# Swapping side chains in a minibinder for integration host factor subunit alpha

The target is integration host factor subunit alpha: MAELQTLTRADLCEAVLEEVGLSRQECSSLVERTLELIVESLEQGQTVKLSGFGVFQVREKSARMGRNPKTGEPAAINPRRVISFRASQIMKSRVHGATNGA

The starting minibinder is: PTPEQREKLERLARALLGMELRKIHEEAKRRGIKSQEVIDDMPIQGLAATILIFVAMAKELYGASPEEALEIASKAMDEQLPKFAEALRAD

Predicted structure:
Amino acid sequence: MAELQTLTRADLCEAVLEEVGLSRQECSSLVERTLELIVESLEQGQTVKLSGFGVFQVREKSARMGRNPKTGEPAAINPRRVISFRASQIMKSRVHGATNGA
Amino acid sequence: PTPEQREKLERLARALLGMELRKIHEEAKRRGIKSQEVIDDMPIQGLAATILIFVAMAKELYGASPEEALEIASKAMDEQLPKFAEALRAD
């Protein structure tokens, strides 16, 4: 789902410019800082909970090369971390209701 | 945040969510996904990412707590999802 990238950095900047009224440079700096903070939090393995919406978490996948679990040695295994989102029932109900309620 | 800052955050949340939903709608059209087919999962992942971005922005801009930012995002979703559903059905 992250591959969709439906909002670009330019989209984010335009929204901030229009609704907040910062200079274009200030908008760009805000967007960059915002994205950096999100990436930093997720890379530290933190779970990010959005109350009423769901939970972002970093999940580790088994190494493509590795069967090193048998040795327990620190190997040069390509670490695979993926970001997943688990939606709450509240968020699912909102989306379902909106798509069926007309 | 002050009342004025909160109003700006409310407008920002509506703008970001509206953009996300319009892009999801355009992608569904491109892929031939009909409104009656369940595309519940398509908007959920994109909305979640956009809400995370909004929460981080609200903190950076005005020091808003995650709880306040999520409240604002929730209201914006309640406003924007019906418009998204209506637009889907118009196709």
């Amino acid at each position: 789902m992250a591959e969709l990238q439906t909002l670009t950095r330019a989209d984010l900047c335009e929204a901030v410019l229009e609704e907040v009224g910062l200079s274009r440079q200030e908008c760009s700096s805000l967007v960059e800082r915002t994205l950096e903070l999100i990436v930093e939090s997720l890379e530290q393995g933190q779970t990010v909970k959005l109350s009423g919406f769901g939970v972002f978490q970093v999940r580790e996948k088994s190494a493509r090369m590795g069967r090193n679990p048998k040795t327990g040695e620190p190997a040069a295994i390509n670490p695979r971390r993926v970001i997943s989102f688990r939606a709450s029932q509240i968020m699912k109900s909102r989306v379902h209701g909106a798509t069926n309620g007309a | 945040p002050t009342p004025e800052q909160r109003e700006k955050l409310e407008r920002l949340a509506r703008a970001l969510l509206g953009m996300e939903l319009r892009k999801i709608h355009e992608e569904a059209k491109r892929r031939g996904i009909k409104s009656q087919e369940v595309i519940d999962d398509m908007p959920i992942q994109g909305l979640a990412a956009t809400i995370l971005i909004f929460v981080a922005m609200a903190k950076e801009l005005y020091g808003a707590s995650p709880e306040e930012a999520l409240e604002i995002a929730s209201k914006a979703m309640d406003e924007q999802l019906p418009k998204f559903a209506e637009a889907l059905r118009a196709d």

All structures and changes in binding described here are computed predictions, not measurements.

## 1. Leu12→Phe/Glu60→Ser

The binder's Leu12, in helix 1, rests against target Ala15 and Val16, while Glu60, in helix 2, meets target Leu37. What is the predicted effect of Leu12→Phe/Glu60→Ser on binding?

Result: Negative, strongly so, and the starting design stays. No reliable bound structure emerges. The ring may crowd the target helix, or serine may be too short to reach Leu37, but the two effects cannot be separated.

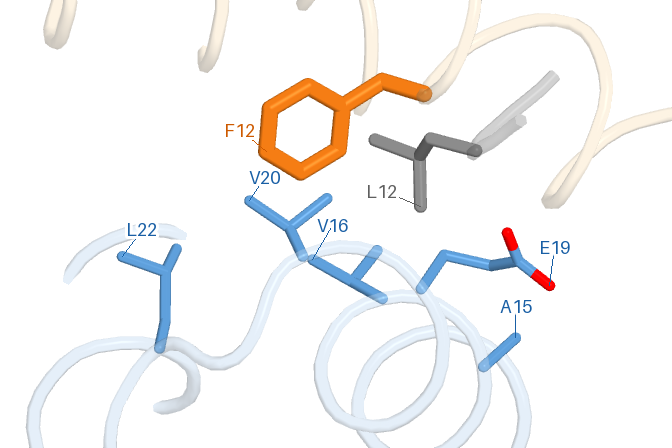
Leu12→Phe, with the old side chain gray, the new one orange, and target residues including Ala15 and Val16 blue. Each close-up shows one of several predicted models, with close polar atoms joined by dashes; a bond that most other predictions lack is treated as absent in the text.

## 2. Gln45→Asn

Gln45, in the binder's helix 2, leans on target Phe85. Would Gln45→Asn be expected to mature affinity?

Result: No, predicted affinity stays about flat, and the swap is not kept. Asparagine still reaches Phe85, suggesting that a shorter amide serves this contact equally well.

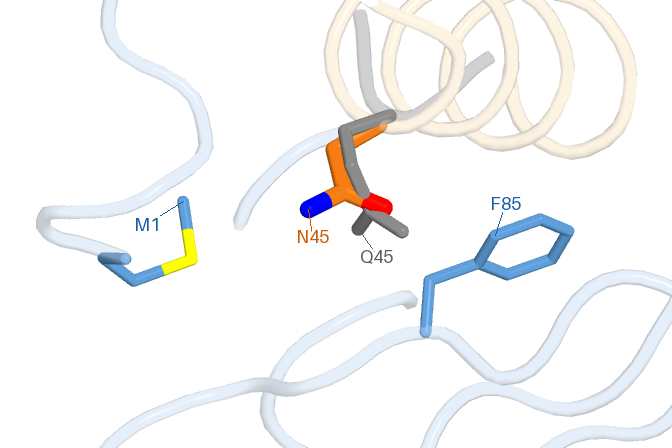
Gln45→Asn beside target Met1 and Phe85.

## 3. Asp40→Tyr

Asp40, in the binder's helix 2, only grazes target His96. Should we expect Asp40→Tyr to leave binding intact, or change it?

Result: Change it, much for the worse in the prediction, so aspartate stays. The mutant cannot be placed on the target with confidence. A small, acidic side chain may suit the space beside His96 better than a bulky ring.

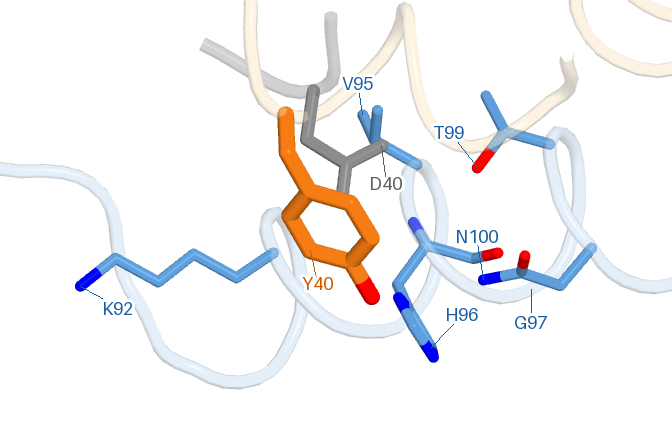
Asp40→Tyr overlaid on the starting pose, near target Val95, His96 and Thr99.

## 4. Leu47→Ala

The binder's Leu47, also in helix 2, makes slight contact with target Met91. Does Leu47→Ala make the modelled association less stable?

Result: Yes, it is predicted to be far less stable, and the swap is dropped. No dependable complex forms in the calculation. So light a contact hardly explains the loss, and leucine may also support the binder's own fold.

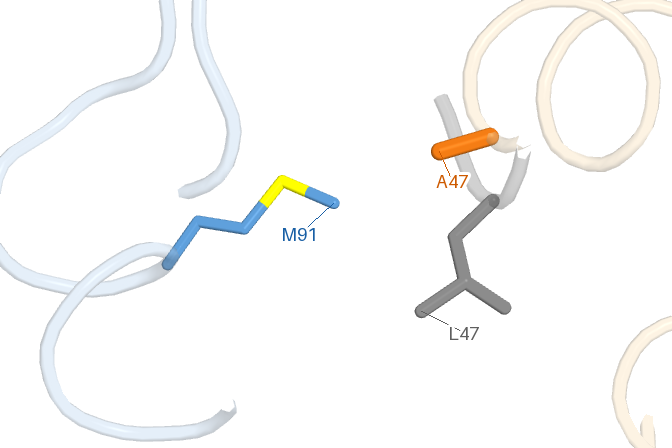
Leu47→Ala overlaid on the starting pose, beside target Met91.

## 5. Ala56→Pro

Ala56 lies within the binder's helix 2, against target Ile38. What happens to predicted affinity when Ala56→Pro is introduced?

Result: Predicted affinity falls sharply, and alanine is retained. The bound arrangement becomes uncertain. Proline lacks the backbone hydrogen that a helix uses for hydrogen bonding, so it probably distorts a helix that carries much of the interface.

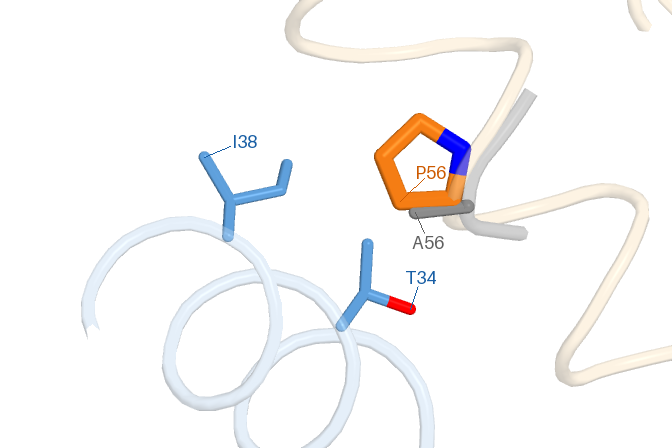
Ala56→Pro superimposed on the starting pose, with target Thr34 and Ile38.

## 6. Ala73→Trp

Ala73, in the binder's helix 3, just brushes target Phe53. Suppose Ala73→Trp is present: would this be a poorer binder?

Result: Yes, a much poorer one by prediction, and it is set aside. Its position on the target is unresolved. Binder Ile51, Leu70 and Met77 already surround Phe53, likely leaving too little room for tryptophan.

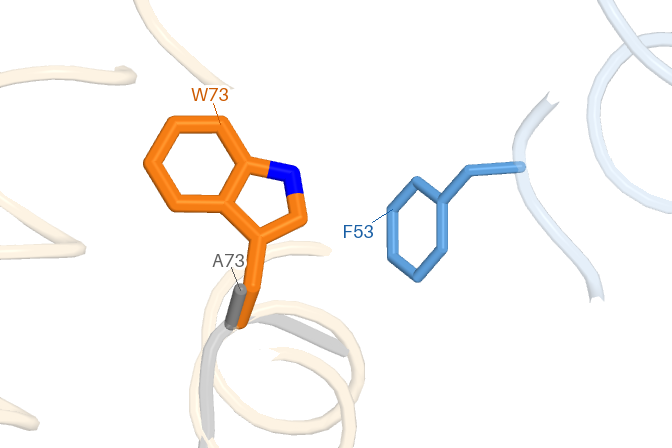
Ala73→Trp next to target Phe53.

## 7. Asp40→Tyr/Ile44→Tyr

In the binder's helix 2, Asp40 skims target His96, and Ile44 nestles among target Phe85, Met91, Lys92 and Val95. What is the computed effect of Asp40→Tyr/Ile44→Tyr on binding?

Result: Negative, by a wide predicted margin, and neither swap is kept. There is no trustworthy bound model. Tyrosine may overfill the largely nonpolar site around position 44, but Asp40→Tyr is very damaging alone, so the cost of the second swap is unknown.

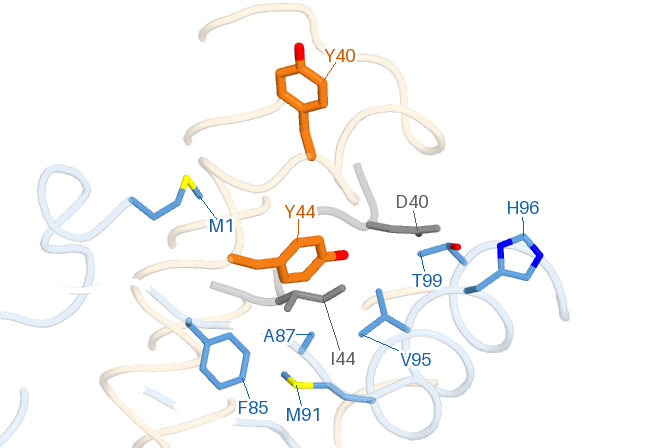
Asp40→Tyr/Ile44→Tyr overlaid on the starting pose, among target Phe85, Met91, Val95 and His96.

## 8. Gln36→His

Gln36, in the binder's helix 2, has no lasting contact with the target. Would Gln36→His count as an affinity-maturing change?

Result: Yes, it matures predicted affinity, and this mutant becomes the best design so far. His36 makes no consistent contact either, so its contacts do not explain the gain. An indirect effect on the binder's shape is possible.

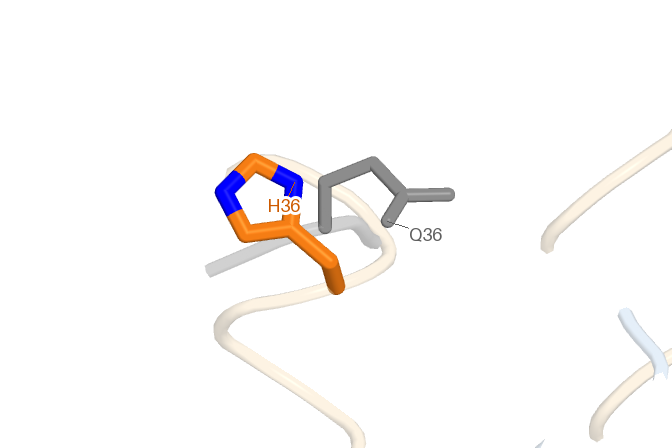
Gln36→His, with no target residue close enough to be drawn.

## 9. Glu27→Gln/Met77→Tyr

In the binder carrying His36, Glu27 of helix 1 touches target Gln5, and Met77 of helix 3 lies against target Phe53 and Arg94. Should Glu27→Gln/Met77→Tyr leave binding intact, or change it?

Result: Change it, with predicted binding far worse, so both swaps are discarded. The mutant finds no convincing placement. A rigid ring may fit poorly where flexible methionine lies, although the lost charge at position 27 could contribute.

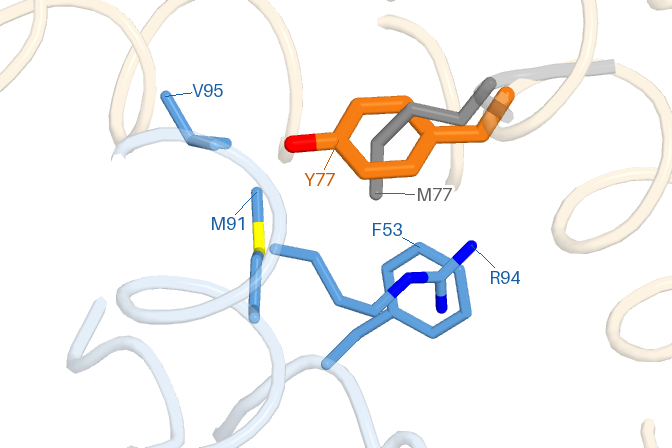
Met77→Tyr among target Phe53, Met91, Arg94 and Val95.

## 10. Tyr62→Arg

Tyr62, in the binder's helix 2, lightly touches target Val20. Does Tyr62→Arg make the association less stable in the model?

Result: Yes, the modelled association is much less stable, and tyrosine stays. No clear binding mode appears. Arginine may be unwelcome beside nonpolar Val20, or the ring may help hold the binder's helices together.

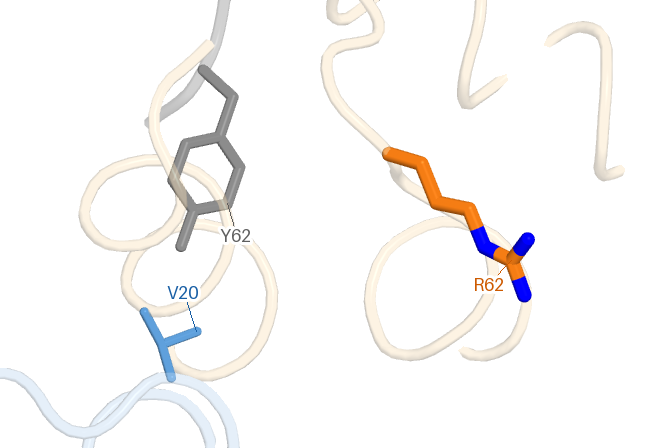
Tyr62→Arg overlaid on the earlier design's pose, beside target Val20.

## 11. Leu12→Arg

The binder's Leu12 covers Ala15 and Val16 on a target helix. What happens to affinity when Leu12→Arg is introduced?

Result: Predicted affinity falls steeply, and leucine is retained. The complex cannot be modelled reliably. Burying a long, charged side chain on this nonpolar patch is probably costly. Together with the earlier phenylalanine mutant, this suggests a site suited to moderate, nonpolar bulk.

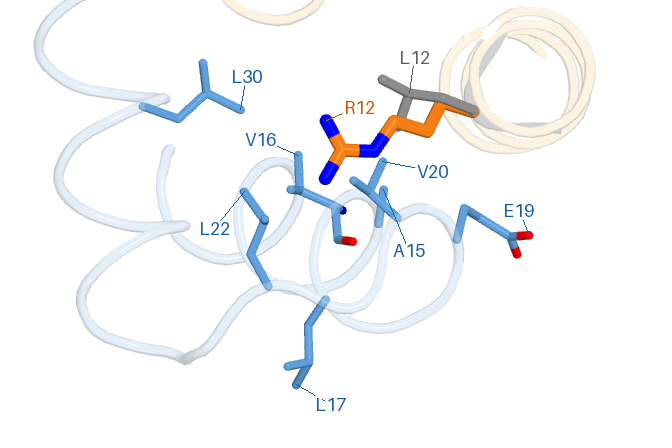
Leu12→Arg superimposed on the earlier design's pose, near target Ala15, Val16 and Val20.

## 12. Asp41→Asn/Met77→Glu

The binder's Asp41, in helix 2, makes no regular target contact, whereas Met77 meets target Phe53 and Arg94. Suppose Asp41→Asn/Met77→Glu is present: would the binder be poorer?

Result: Yes, far poorer in the prediction, and neither swap carries forward. Its placement is uncertain. Glutamate could in principle pair with Arg94, but it likely sacrifices nonpolar packing against Phe53. A contribution from Asn41 cannot be excluded.

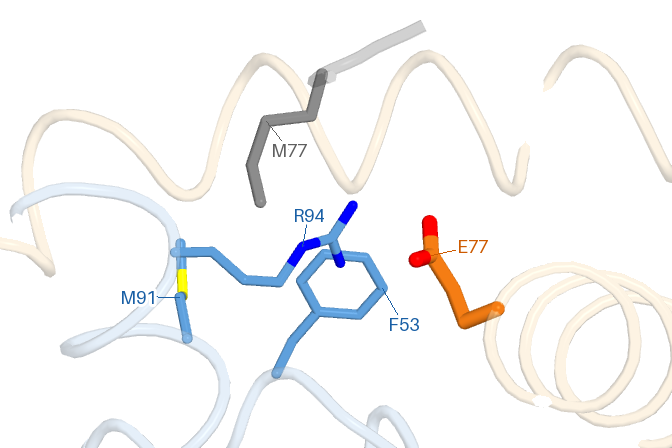
Met77→Glu overlaid on the earlier design's pose, with target Phe53, Met91 and Arg94.

## 13. Glu27→Asp/Leu52→Phe

Binder Glu27 touches target Gln5, and Leu52, in helix 2, sits among target Ile38, Leu50 and Phe56. How does Glu27→Asp/Leu52→Phe affect predicted binding?

Result: Negatively, with a large predicted loss, and the mutant is dropped. Asp27 forms a hydrogen bond to Gln5, and Phe52 adds target Leu42 and Val48 to leucine's partners. Elsewhere, binder Gln45 loses target Phe85, and binder Met77 loses target Arg94. The ring may wedge the surfaces out of alignment, though neither swap is tested alone. New contacts need not mean a better fit.

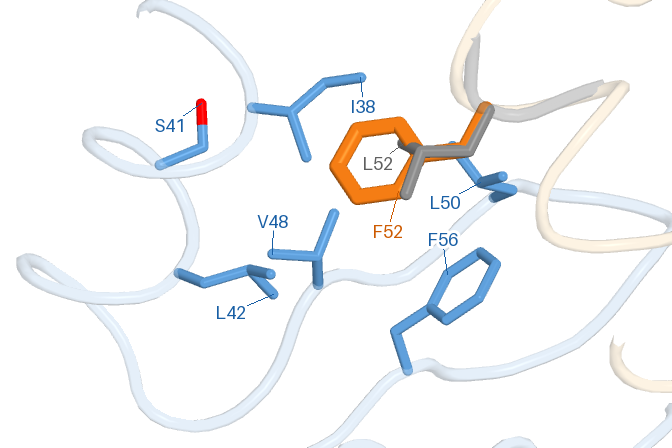
Leu52→Phe among target Ile38, Leu42, Val48, Leu50 and Phe56.

## 14. Arg11→Gln/Met19→Arg

In the binder's helix 1, Arg11 lies along target Glu19, forming a salt bridge and a hydrogen bond to its backbone. Binder Met19 contacts target Leu7 and Asp11. Would Arg11→Gln/Met19→Arg be expected to mature affinity?

Result: No, it severely erodes predicted affinity and is not adopted. No credible bound structure results. Glutamine cannot keep the salt bridge, and arginine may suit Leu7 poorly despite the nearby Asp11. Either swap could be responsible.

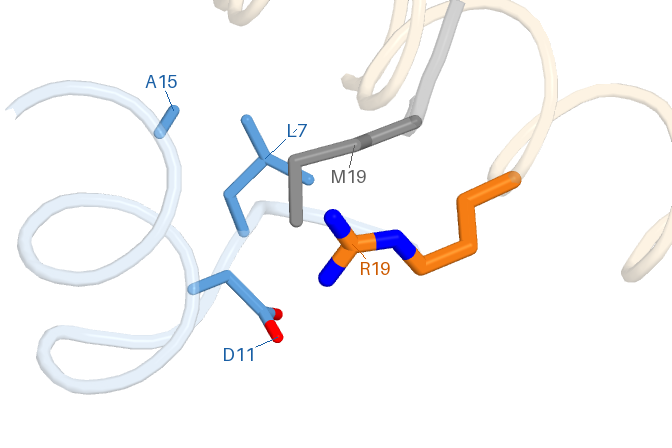
Met19→Arg overlaid on the earlier design's pose, near target Leu7, Asp11 and Ala15.

## 15. Glu20→Ile/Pro43→Ala

The binder's Glu20, in helix 1, only skims the target loop at Gln5, Thr6 and Leu7. Pro43, in helix 2, rests on target Val95. Should we expect Glu20→Ile/Pro43→Ala to leave binding intact, or change it?

Result: Change it, for the better in the prediction, and both swaps join His36 in the best design so far. Ile20 settles against those loop residues, while Ala43 hardly reaches Val95. Binder Asp40 now touches Val95 and forms hydrogen bonds to target His96 and Thr99, although binder Gln45 loses target Phe85. Isoleucine probably offers the loop a better nonpolar surface, and removing proline may let helix 2 reposition Asp40. The credit belongs to the pair.

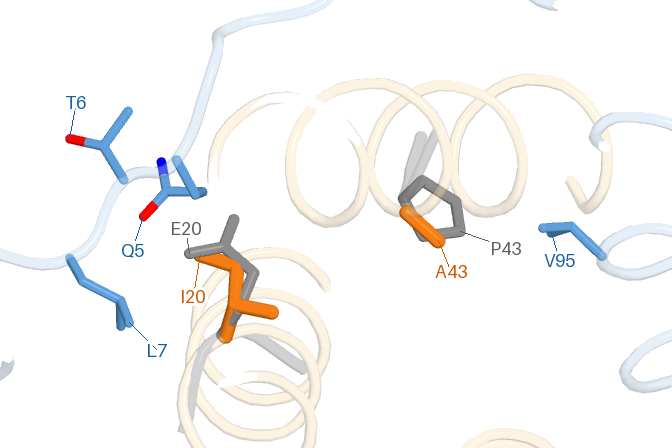
Glu20→Ile/Pro43→Ala with target Gln5, Thr6, Leu7 and Val95.

## 16. Ala48→Phe

Ala48, in the binder's helix 2, faces Phe56 and Phe85 on the target's strands. Does Ala48→Phe make the association less stable?

Result: Yes, it is predicted to be less stable, so alanine stays. Phe48 keeps both partners and also reaches target Leu50, Phe53, Gly54 and Val55. Binder Gln45 regains Phe85, but binder Ile44 loses target Met91. Alanine likely lets the helix sit close, whereas a ring displaces neighboring packing.

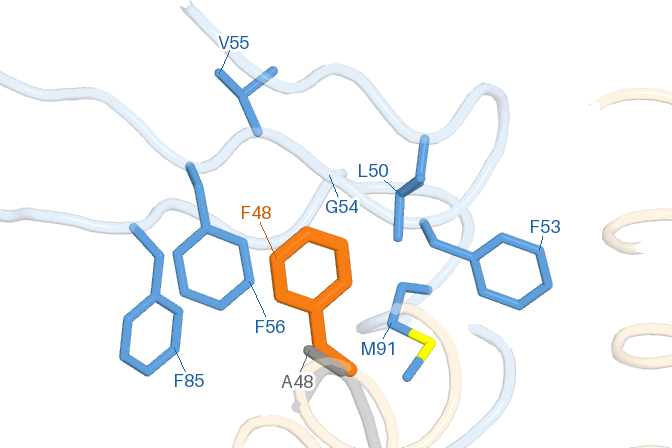
Ala48→Phe among target Leu50, Phe53, Phe56 and Phe85.

## 17. Arg11→Lys/Ala56→Tyr

Binder Arg11 holds target Glu19 through packing, a salt bridge and a hydrogen bond, and binder Ala56 touches target Ile38. What happens to affinity with Arg11→Lys/Ala56→Tyr?

Result: Predicted affinity holds roughly steady, and the pair is not kept. Lys11 still touches Glu19 but loses both polar links. Tyr56 lies against target Leu37 and Ile38 and forms a hydrogen bond to Ser41. A loss and a gain may cancel, or both may be small. The room for tyrosine suggests that proline's earlier problem is backbone geometry rather than size.

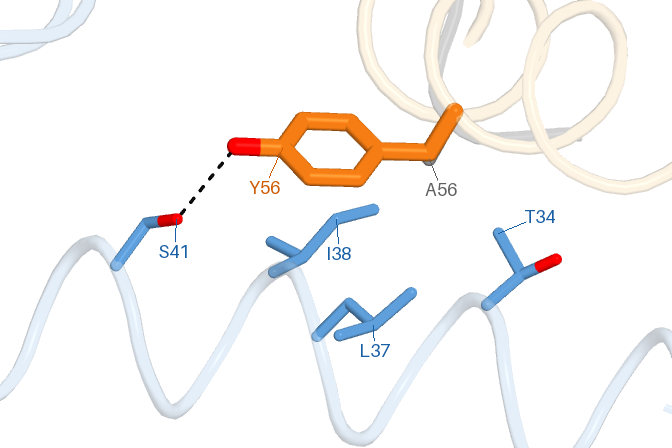
Ala56→Tyr beside target Thr34, Leu37, Ile38 and Ser41.

## 18. Glu60→Asp

The binder's Glu60 now lies against target Arg33 and Leu37, with a salt bridge to Arg33. Suppose Glu60→Asp is present: would this become a poorer binder?

Result: No, it is predicted to be about as good as before, and glutamate stays. Asp60 keeps the salt bridge while its packing shifts to target Leu30, and binder Leu88 gains contact with target Thr99. Either length of acidic side chain seems able to serve Arg33.

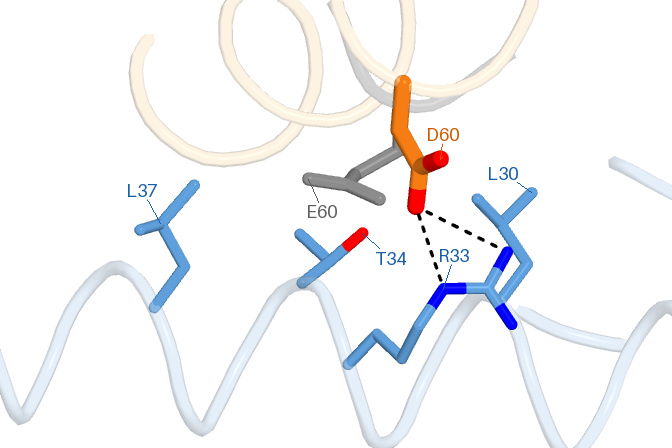
Glu60→Asp near target Leu30, Arg33, Thr34 and Leu37.

## What this target wants from a binder

The best design overall carries Glu20→Ile/Gln36→His/Pro43→Ala and is predicted to bind far better than the start.

Its sequence is: PTPEQREKLERLARALLGMILRKIHEEAKRRGIKSHEVIDDMAIQGLAATILIFVAMAKELYGASPEEALEIASKAMDEQLPKFAEALRAD

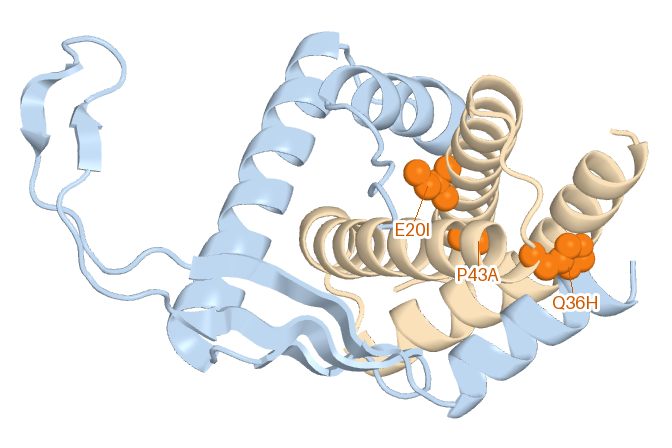
The final complex, with the target pale blue, the binder pale orange and side chains that differ from the start as orange spheres.

The predictions favor a closely fitted, nonpolar face on the binder's helix 2. Ile44, a small Ala48 and Leu52 cover the target surface that includes Ile38, Phe56, Phe85 and Met91, while binder Met57 and Leu61 extend the packing to target Val16 and Val20. Binder Ile51, Leu70 and flexible Met77 surround target Phe53. On helix 1, the favored side chains are nonpolar and moderate in size, as at Leu12, Leu16, Met19 and Ile20.

Around this core, the favored design pairs binder Arg11, Lys23, Glu60 and Asp78 with target Glu19, Asp11, Arg33 and Arg94, respectively. Binder Asp40 supplies hydrogen bonds to target His96 and Thr99. The predictions also prefer binder His36, for unclear reasons, and Ile20 together with Ala43. They tolerate Asn45, Asp60 and the pairing of Lys11 with Tyr56.

They argue against proline at binder position 56, trimming Leu47 to alanine, arginine at 12 or 62, and large rings at 40, 48 or 73. Rings at 12, 44, 52 and 77, and charges at 19 and 77, also look risky, though that evidence comes only from paired swaps.